# Substitutions in a minibinder against flagellar protein FlaF

The target is flagellar protein FlaF from Rhodospirillales.

Target sequence: MSQPIQIESLKIGEQDAFGLVEAAITLDQSRGDKARLAAALEQNLQLWVAIRTLVSDATSGLPDAVKTNLTRLSDFVADTTLKKGVEISDNTITTLVNVNLQISEGLLESANRT

Starting binder sequence: SFSPRFLALLTKMRELIRQAIEAKKNGEEEKYEDLLRQMFEDVFGGNDVFDDEEDPEEKKAELFDILTSFFENVRLN

Predicted complex (target, then binder):
Amino acid sequence: MSQPIQIESLKIGEQDAFGLVEAAITLDQSRGDKARLAAALEQNLQLWVAIRTLVSDATSGLPDAVKTNLTRLSDFVADTTLKKGVEISDNTITTLVNVNLQISEGLLESANRT
Amino acid sequence: SFSPRFLALLTKMRELIRQAIEAKKNGEEEKYEDLLRQMFEDVFGGNDVFDDEEDPEEKKAELFDILTSFFENVRLN
């Protein structure tokens, strides 16, 4: 078994990994600006809702445990975001950024194996 | 145009995750656990990271459990 996965046949995880990084960058760049933070939080929440919907599809190709973990994480992001909205602390912005980056790297490692 | 802070986080995150995954592949369970703990503490180790939460320790433990389970299971079999 030695055929590499072709980049032009992007798997479900790679598109989400790129989106996660972009949302993390937008959150990081929004520090100190409530209007930018509002937009960044909405973008990030919409992304996690889309991820939750995508992993509910039986054809996603991810193990059931990973689908459960991504669902739980989407709930964490939603709770964290909706609790205070733009009044979240700078440390909470950092938490959301780091969650996105960790999941993005994990999805990229997984995509390279299938 | 990434800030230097963001680039440093990305670089550190990618390296620790790669090391953890490799340790798991090699059956180095103690190293794997240490790397995941290090990654979590480097990223979420300050108690003030969850300063918007009513029970910061509970949320920290919840996130650690989710992320640890994610990395344990993210490899497609």

All structures and binding changes here are computed predictions, not measurements.

## 1. Phe6 to Leu and Phe70 to Ser

In the binder's first helix, Phe6 rests against the target's Ala24, Ile25, Asp28, Val97 and Leu101. In its third, Phe70 meets target Val66, Asn69, Leu70, Ile103, Gly106 and Leu107.

Replacing both is predicted to be severely damaging, and the starting design remains the parent sequence. No reliable pose emerges. Lost hydrophobic contact is a plausible cause, but this variant cannot separate the two substitutions.

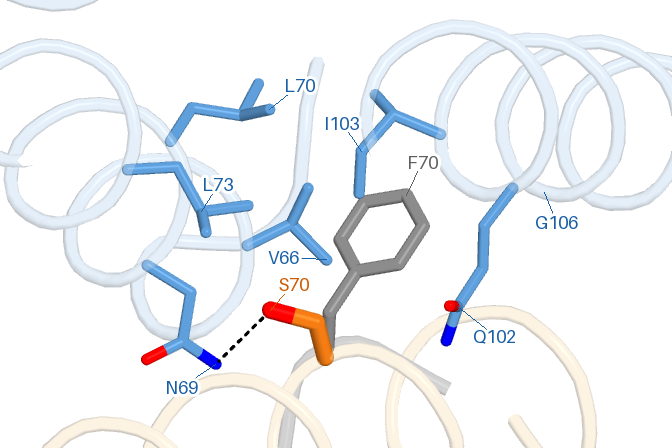
Phe70 (gray) to Ser (orange), with target Val66, Asn69, Leu70, Ile103 and Gly106 among the residues in blue. These views use one predicted model apiece and draw its polar contacts as dashes; the text goes by what most predictions agree on, which may be fewer bonds.

## 2. Asp65 to Glu

Binder Asp65, in the third helix, forms a salt bridge with target Arg72. Glutamate is predicted to be tolerated without benefit and is not kept. The bridge persists, suggesting that either acid can reach.

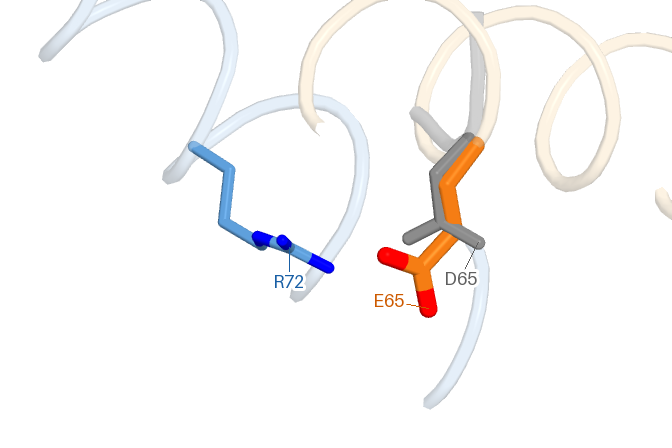
Asp65 to Glu, beside target Arg72.

## 3. Ile17 to Arg

Ile17, in the binder's first helix, lies against target Glu105. Arginine is computed to be strongly favorable, and this variant becomes the parent sequence.

Arg17 retains that contact while adding a hydrogen bond to target Gln102 and a salt bridge to Glu109. A long, positive side chain probably suits this acidic patch better than a hydrocarbon does.

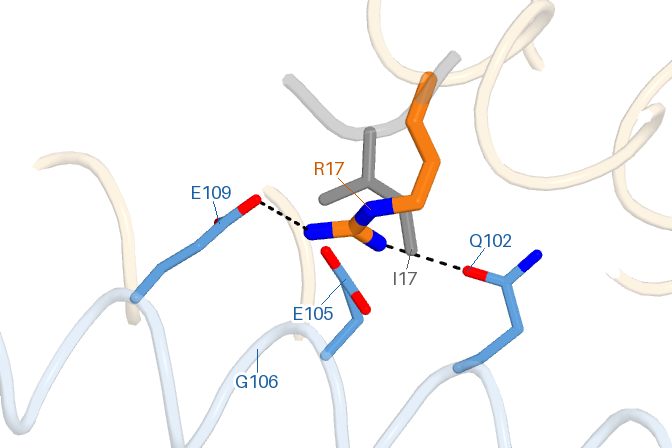
Ile17 to Arg, with target Gln102, Glu105 and Glu109.

## 4. Glu62 to Phe

Glu62, in the binder's third helix, only grazes target Arg72. The substitution is expected to hurt greatly, so glutamate stays.

The new ring lies against target Arg72 and Phe76. That added contact may be poor compensation for removing a negative charge near the arginine.

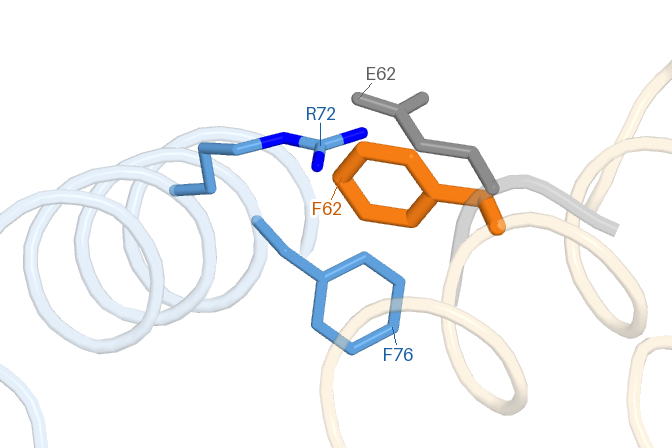
Glu62 to Phe, near target Arg72 and Phe76.

## 5. Leu9 to Phe

From the first helix, binder Leu9 touches target Val97, Asn98 and Leu101. Phenylalanine is predicted to be advantageous and joins the parent sequence.

The ring contacts target Asn98 and Leu101, so local contacts alone do not explain the gain. A shift in fit may contribute: binder Gly45 gains a backbone hydrogen bond to target Thr95, and binder Lys59 a salt bridge to target Asp79.

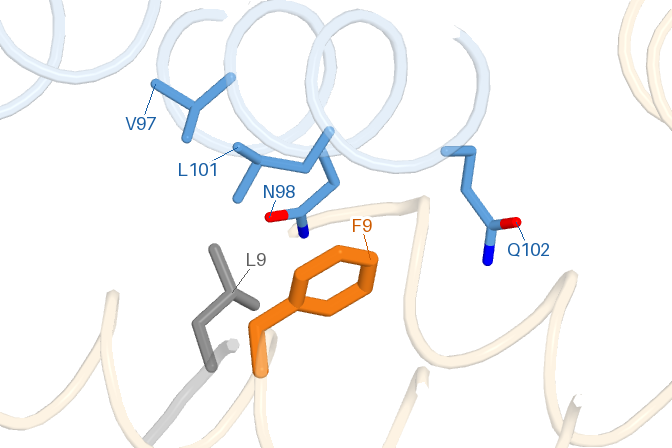
Leu9 to Phe, with target Val97, Asn98 and Leu101.

## 6. Lys59 to Gln and Arg75 to Lys

Both positions lie in the binder's third helix. Lys59 touches target Phe76 and pairs with Asp79, close to the like charge of Lys83. Binder Arg75 forms a salt bridge with target Glu109.

The pair is computed to be unfavorable and is dropped. Gln59 has no lasting contact, while Lys75 touches target Glu109 without bridging to it. Either lost charge pair could be responsible.

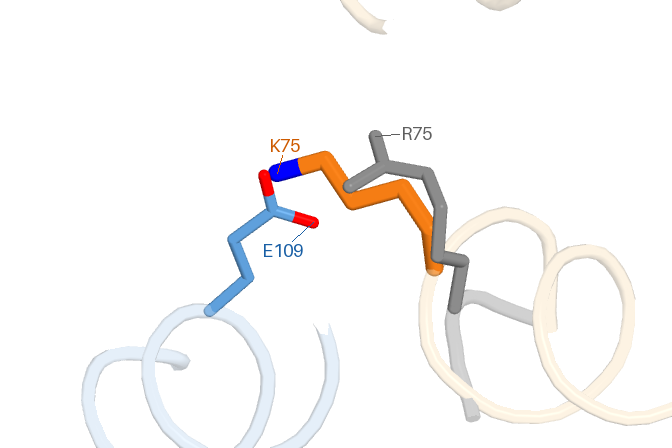
Arg75 to Lys, beside target Glu109.

## 7. Arg5 to Glu

Binder Arg5, in the first helix, makes a salt bridge with target Asp90 and a hydrogen bond with Thr94, while lying against the target's positive Arg31. Reversing its charge is predicted to be highly damaging, and the parent sequence stands.

Glu5 finds no stable partner. Nearby target acids, Asp28 and Asp90, may outweigh any attraction to Arg31.

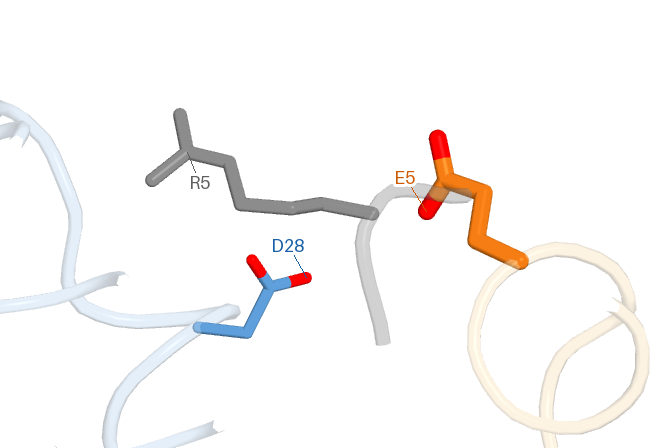
Arg5 to Glu near target Asp28, with the old binder overlaid on the new pose.

## 8. Arg5 to Phe

The same arginine, with its contacts to target Arg31, Asp90 and Thr94, now becomes an uncharged ring. This is expected to hurt substantially, and Arg5 is retained.

Phe5 also fails to engage the target. Together, the two variants suggest that arginine's charge and hydrogen bonding are worth more than relief from the neighboring positive charge.

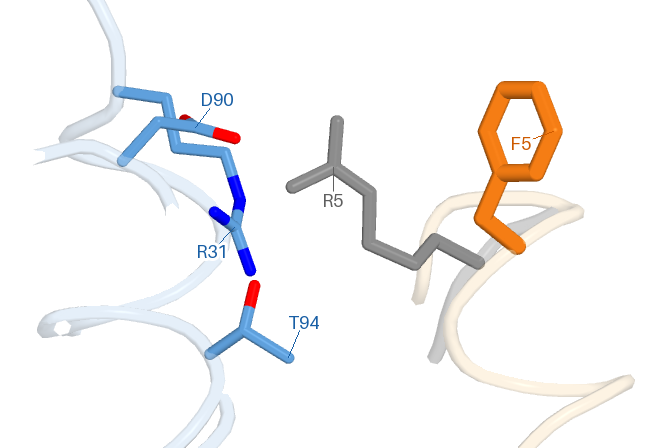
Arg5 to Phe, with target Arg31, Asp90 and Thr94.

## 9. Lys59 to Ser

Binder Lys59, which contacts target Phe76 and Asp79, is now replaced alone. Serine is computed to be strongly unfavorable and is discarded.

Like glutamine, it makes no consistent target contact. Lysine's combination of reach and positive charge probably matters here.

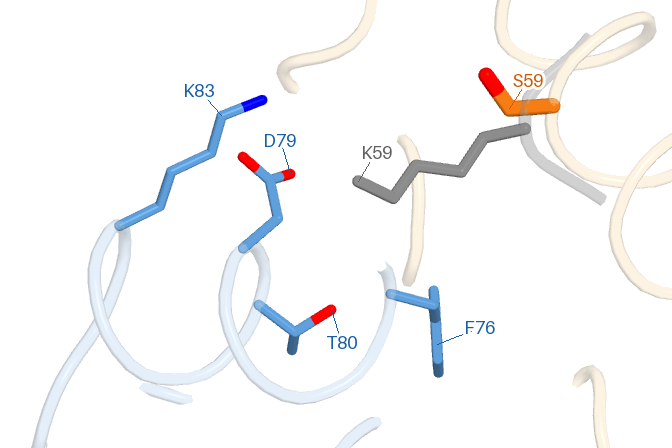
Lys59 to Ser, near target Phe76, Asp79 and Lys83.

## 10. Asp48 to His

Asp48, in the loop between the binder's second and third helices, hydrogen bonds to target Asn91. Histidine is predicted to be very damaging, leaving the parent sequence unchanged.

His48 only brushes that asparagine, and binder Asp42 and Gly45 lose backbone hydrogen bonds to the target. The cost may reflect a disturbed loop more than any single bond.

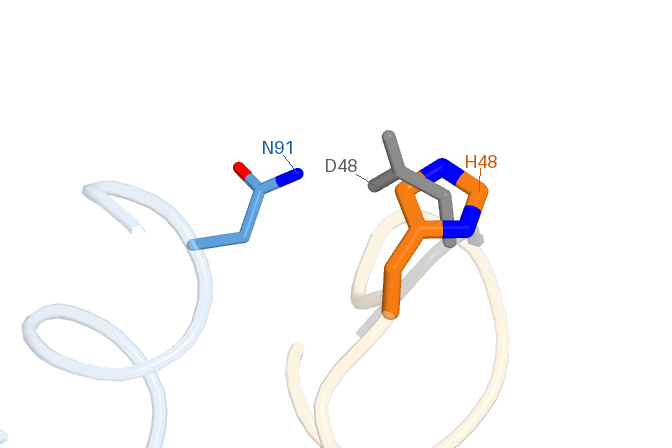
Asp48 to His, beside target Asn91.

## 11. Phe9 to Lys and Phe70 to Tyr

Binder Phe9 touches target Asn98 and Leu101, while binder Phe70 occupies the patch around target Val66, Leu70 and Ile103. The combination is predicted to be tolerated, with no clear gain, and is not adopted.

Lys9 meets target Val97 and Leu101, presumably through its hydrocarbon stem. Tyr70 keeps most ring contacts and hydrogen bonds to the target backbone at Ile103 and Leu107. Both substitutions may be neutral, or their effects may cancel.

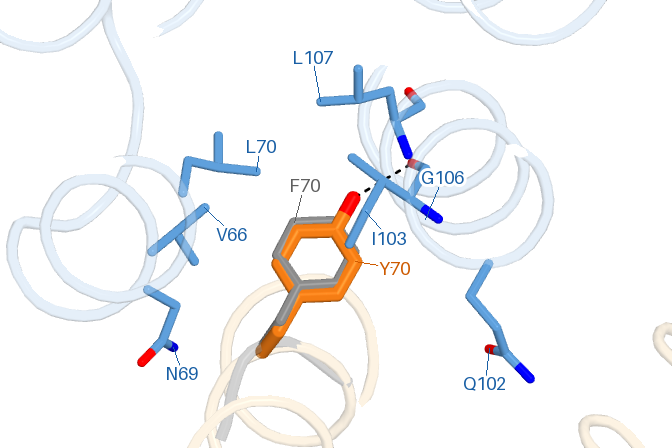
Phe70 to Tyr, with target Val66, Leu70, Ile103 and Leu107.

## 12. Phe2 to Trp

Phe2, in the binder's opening loop, leans on target Ile25. Tryptophan is expected to hurt, so phenylalanine remains.

Trp2 contacts target Val21 instead, perhaps because the larger ring does not fit the original site.

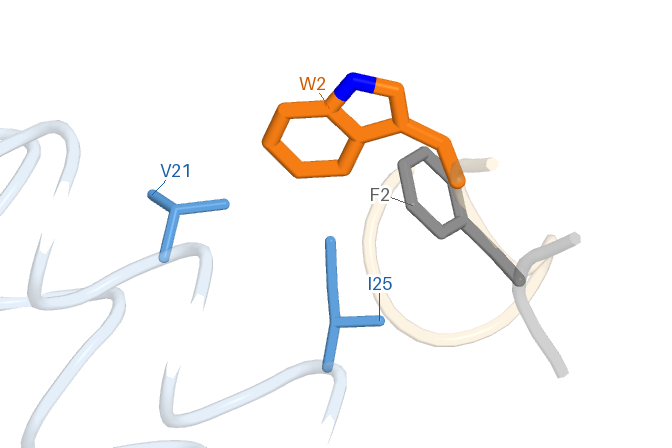
Phe2 to Trp, near target Val21 and Ile25.

## 13. Asp42 to Gln and Arg75 to Tyr

Binder Asp42, in the second helix, makes a backbone hydrogen bond to target Asn98, and binder Arg75 pairs with target Glu109. Together the substitutions are computed to be favorable, and both enter the parent sequence.

Gln42 preserves the backbone bond. Tyr75 lies against target Gly106 and Glu109 and makes a backbone hydrogen bond to Arg113. Ring packing may more than replace the salt bridge, though neither substitution is tested alone.

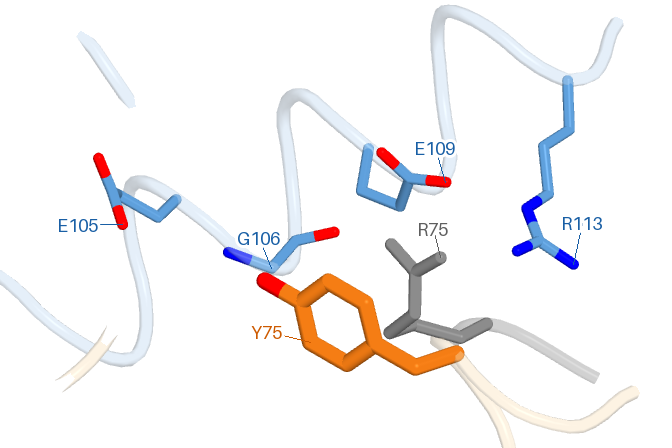
Arg75 to Tyr, with target Gly106, Glu109 and Arg113.

## 14. Phe70 to Tyr

Binder Phe70 now touches target Val66, Asn69, Ile103 and Gly106. Tyrosine alone is expected to make little difference and is not carried forward.

It keeps these contacts and again hydrogen bonds to the target backbone at Ile103 and Leu107. Those bonds may merely repay the cost of removing its hydroxyl from water.

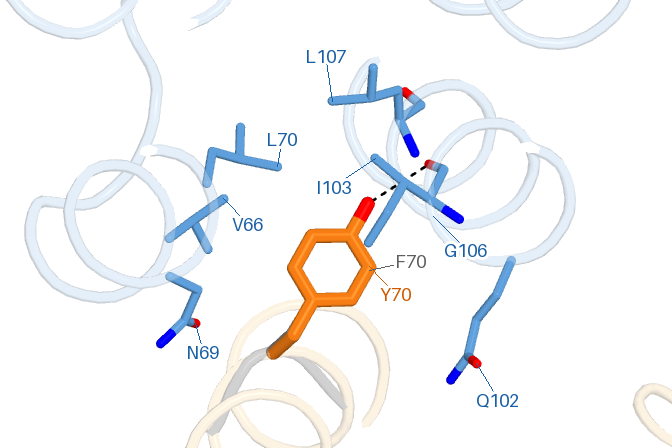
Phe70 to Tyr, among target Val66, Asn69, Ile103 and Leu107.

## 15. Gly46 to Tyr

Gly46, in the binder's central loop, has no regular target partner. Tyrosine is computed to be neutral, so glycine stays.

Tyr46 reaches target Asn91 and Thr94 and hydrogen bonds to Asn98. Loop rearrangement may offset these gains, since binder Val49 loses contact with target Phe76 and Thr92.

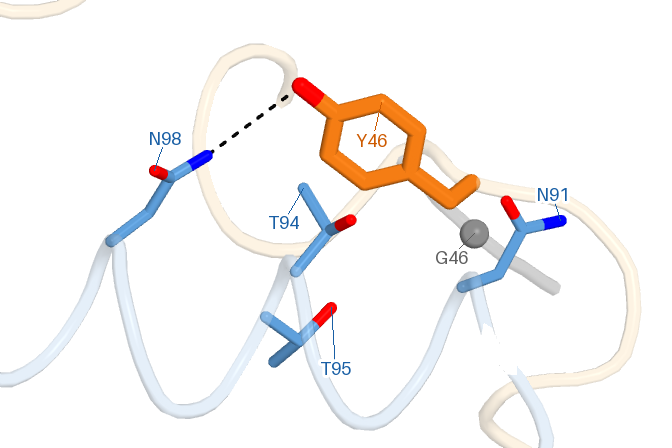
Gly46 to Tyr, with target Asn91, Thr94 and Asn98.

## 16. Phe70 to Ser

This substitution removes the binder ring that sits against target Val66, Asn69, Ile103 and Gly106. It is predicted to be tolerated, without improvement, and the parent sequence is kept.

Ser70 simply hydrogen bonds to target Asn69, so the ring appears dispensable here. This points to Phe6 to Leu as the likelier source of harm in variant 1, although the parent sequences differ.

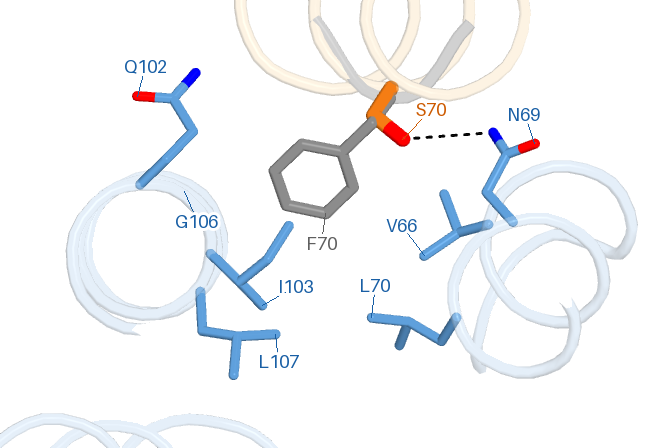
Phe70 to Ser, among target Val66, Asn69, Ile103 and Gly106.

## What the predictions favor

The best design is variant 13, carrying Leu9 to Phe, Ile17 to Arg, Asp42 to Gln and Arg75 to Tyr. Its interface is confidently modelled, and its predicted binding is far better than the starting design's.

Final sequence: SFSPRFLAFLTKMRELRRQAIEAKKNGEEEKYEDLLRQMFEQVFGGNDVFDDEEDPEEKKAELFDILTSFFENVYLN

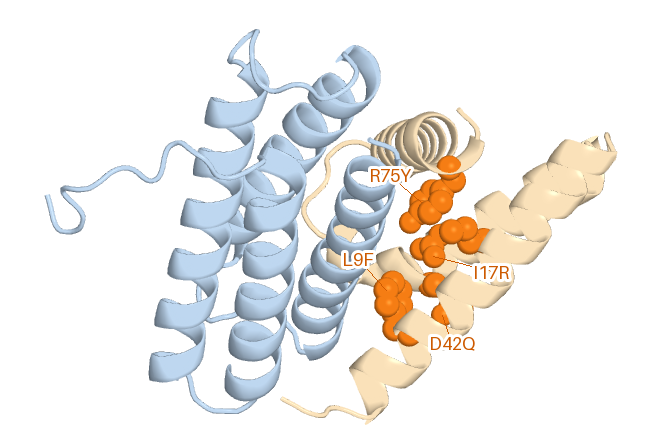
The final complex, with the target pale blue, the binder pale orange and the substituted side chains as orange spheres.

On the binder's first helix, the predictions favor hydrophobic side chains flanked by positive ones. Phe6 and Phe9 cover the surface around target Leu101, Arg17 faces target Glu105 and Glu109, and Arg5 pairs with target Asp28 or Asp90.

Elsewhere in the binder, they favor acids at positions 48 and 62, Gln42 together with Tyr75, and Lys59, although that lysine shows no steady contact in the final model. Position 70 accepts phenylalanine, tyrosine or serine.

The binder changes to avoid are enlarging Phe2 to tryptophan, shrinking Phe6 and Phe70 together, and giving up the charges of Arg5, Asp48, Lys59 or Glu62. Extra aromatic contact alone, as at positions 46 and 62, does not ensure better predicted binding.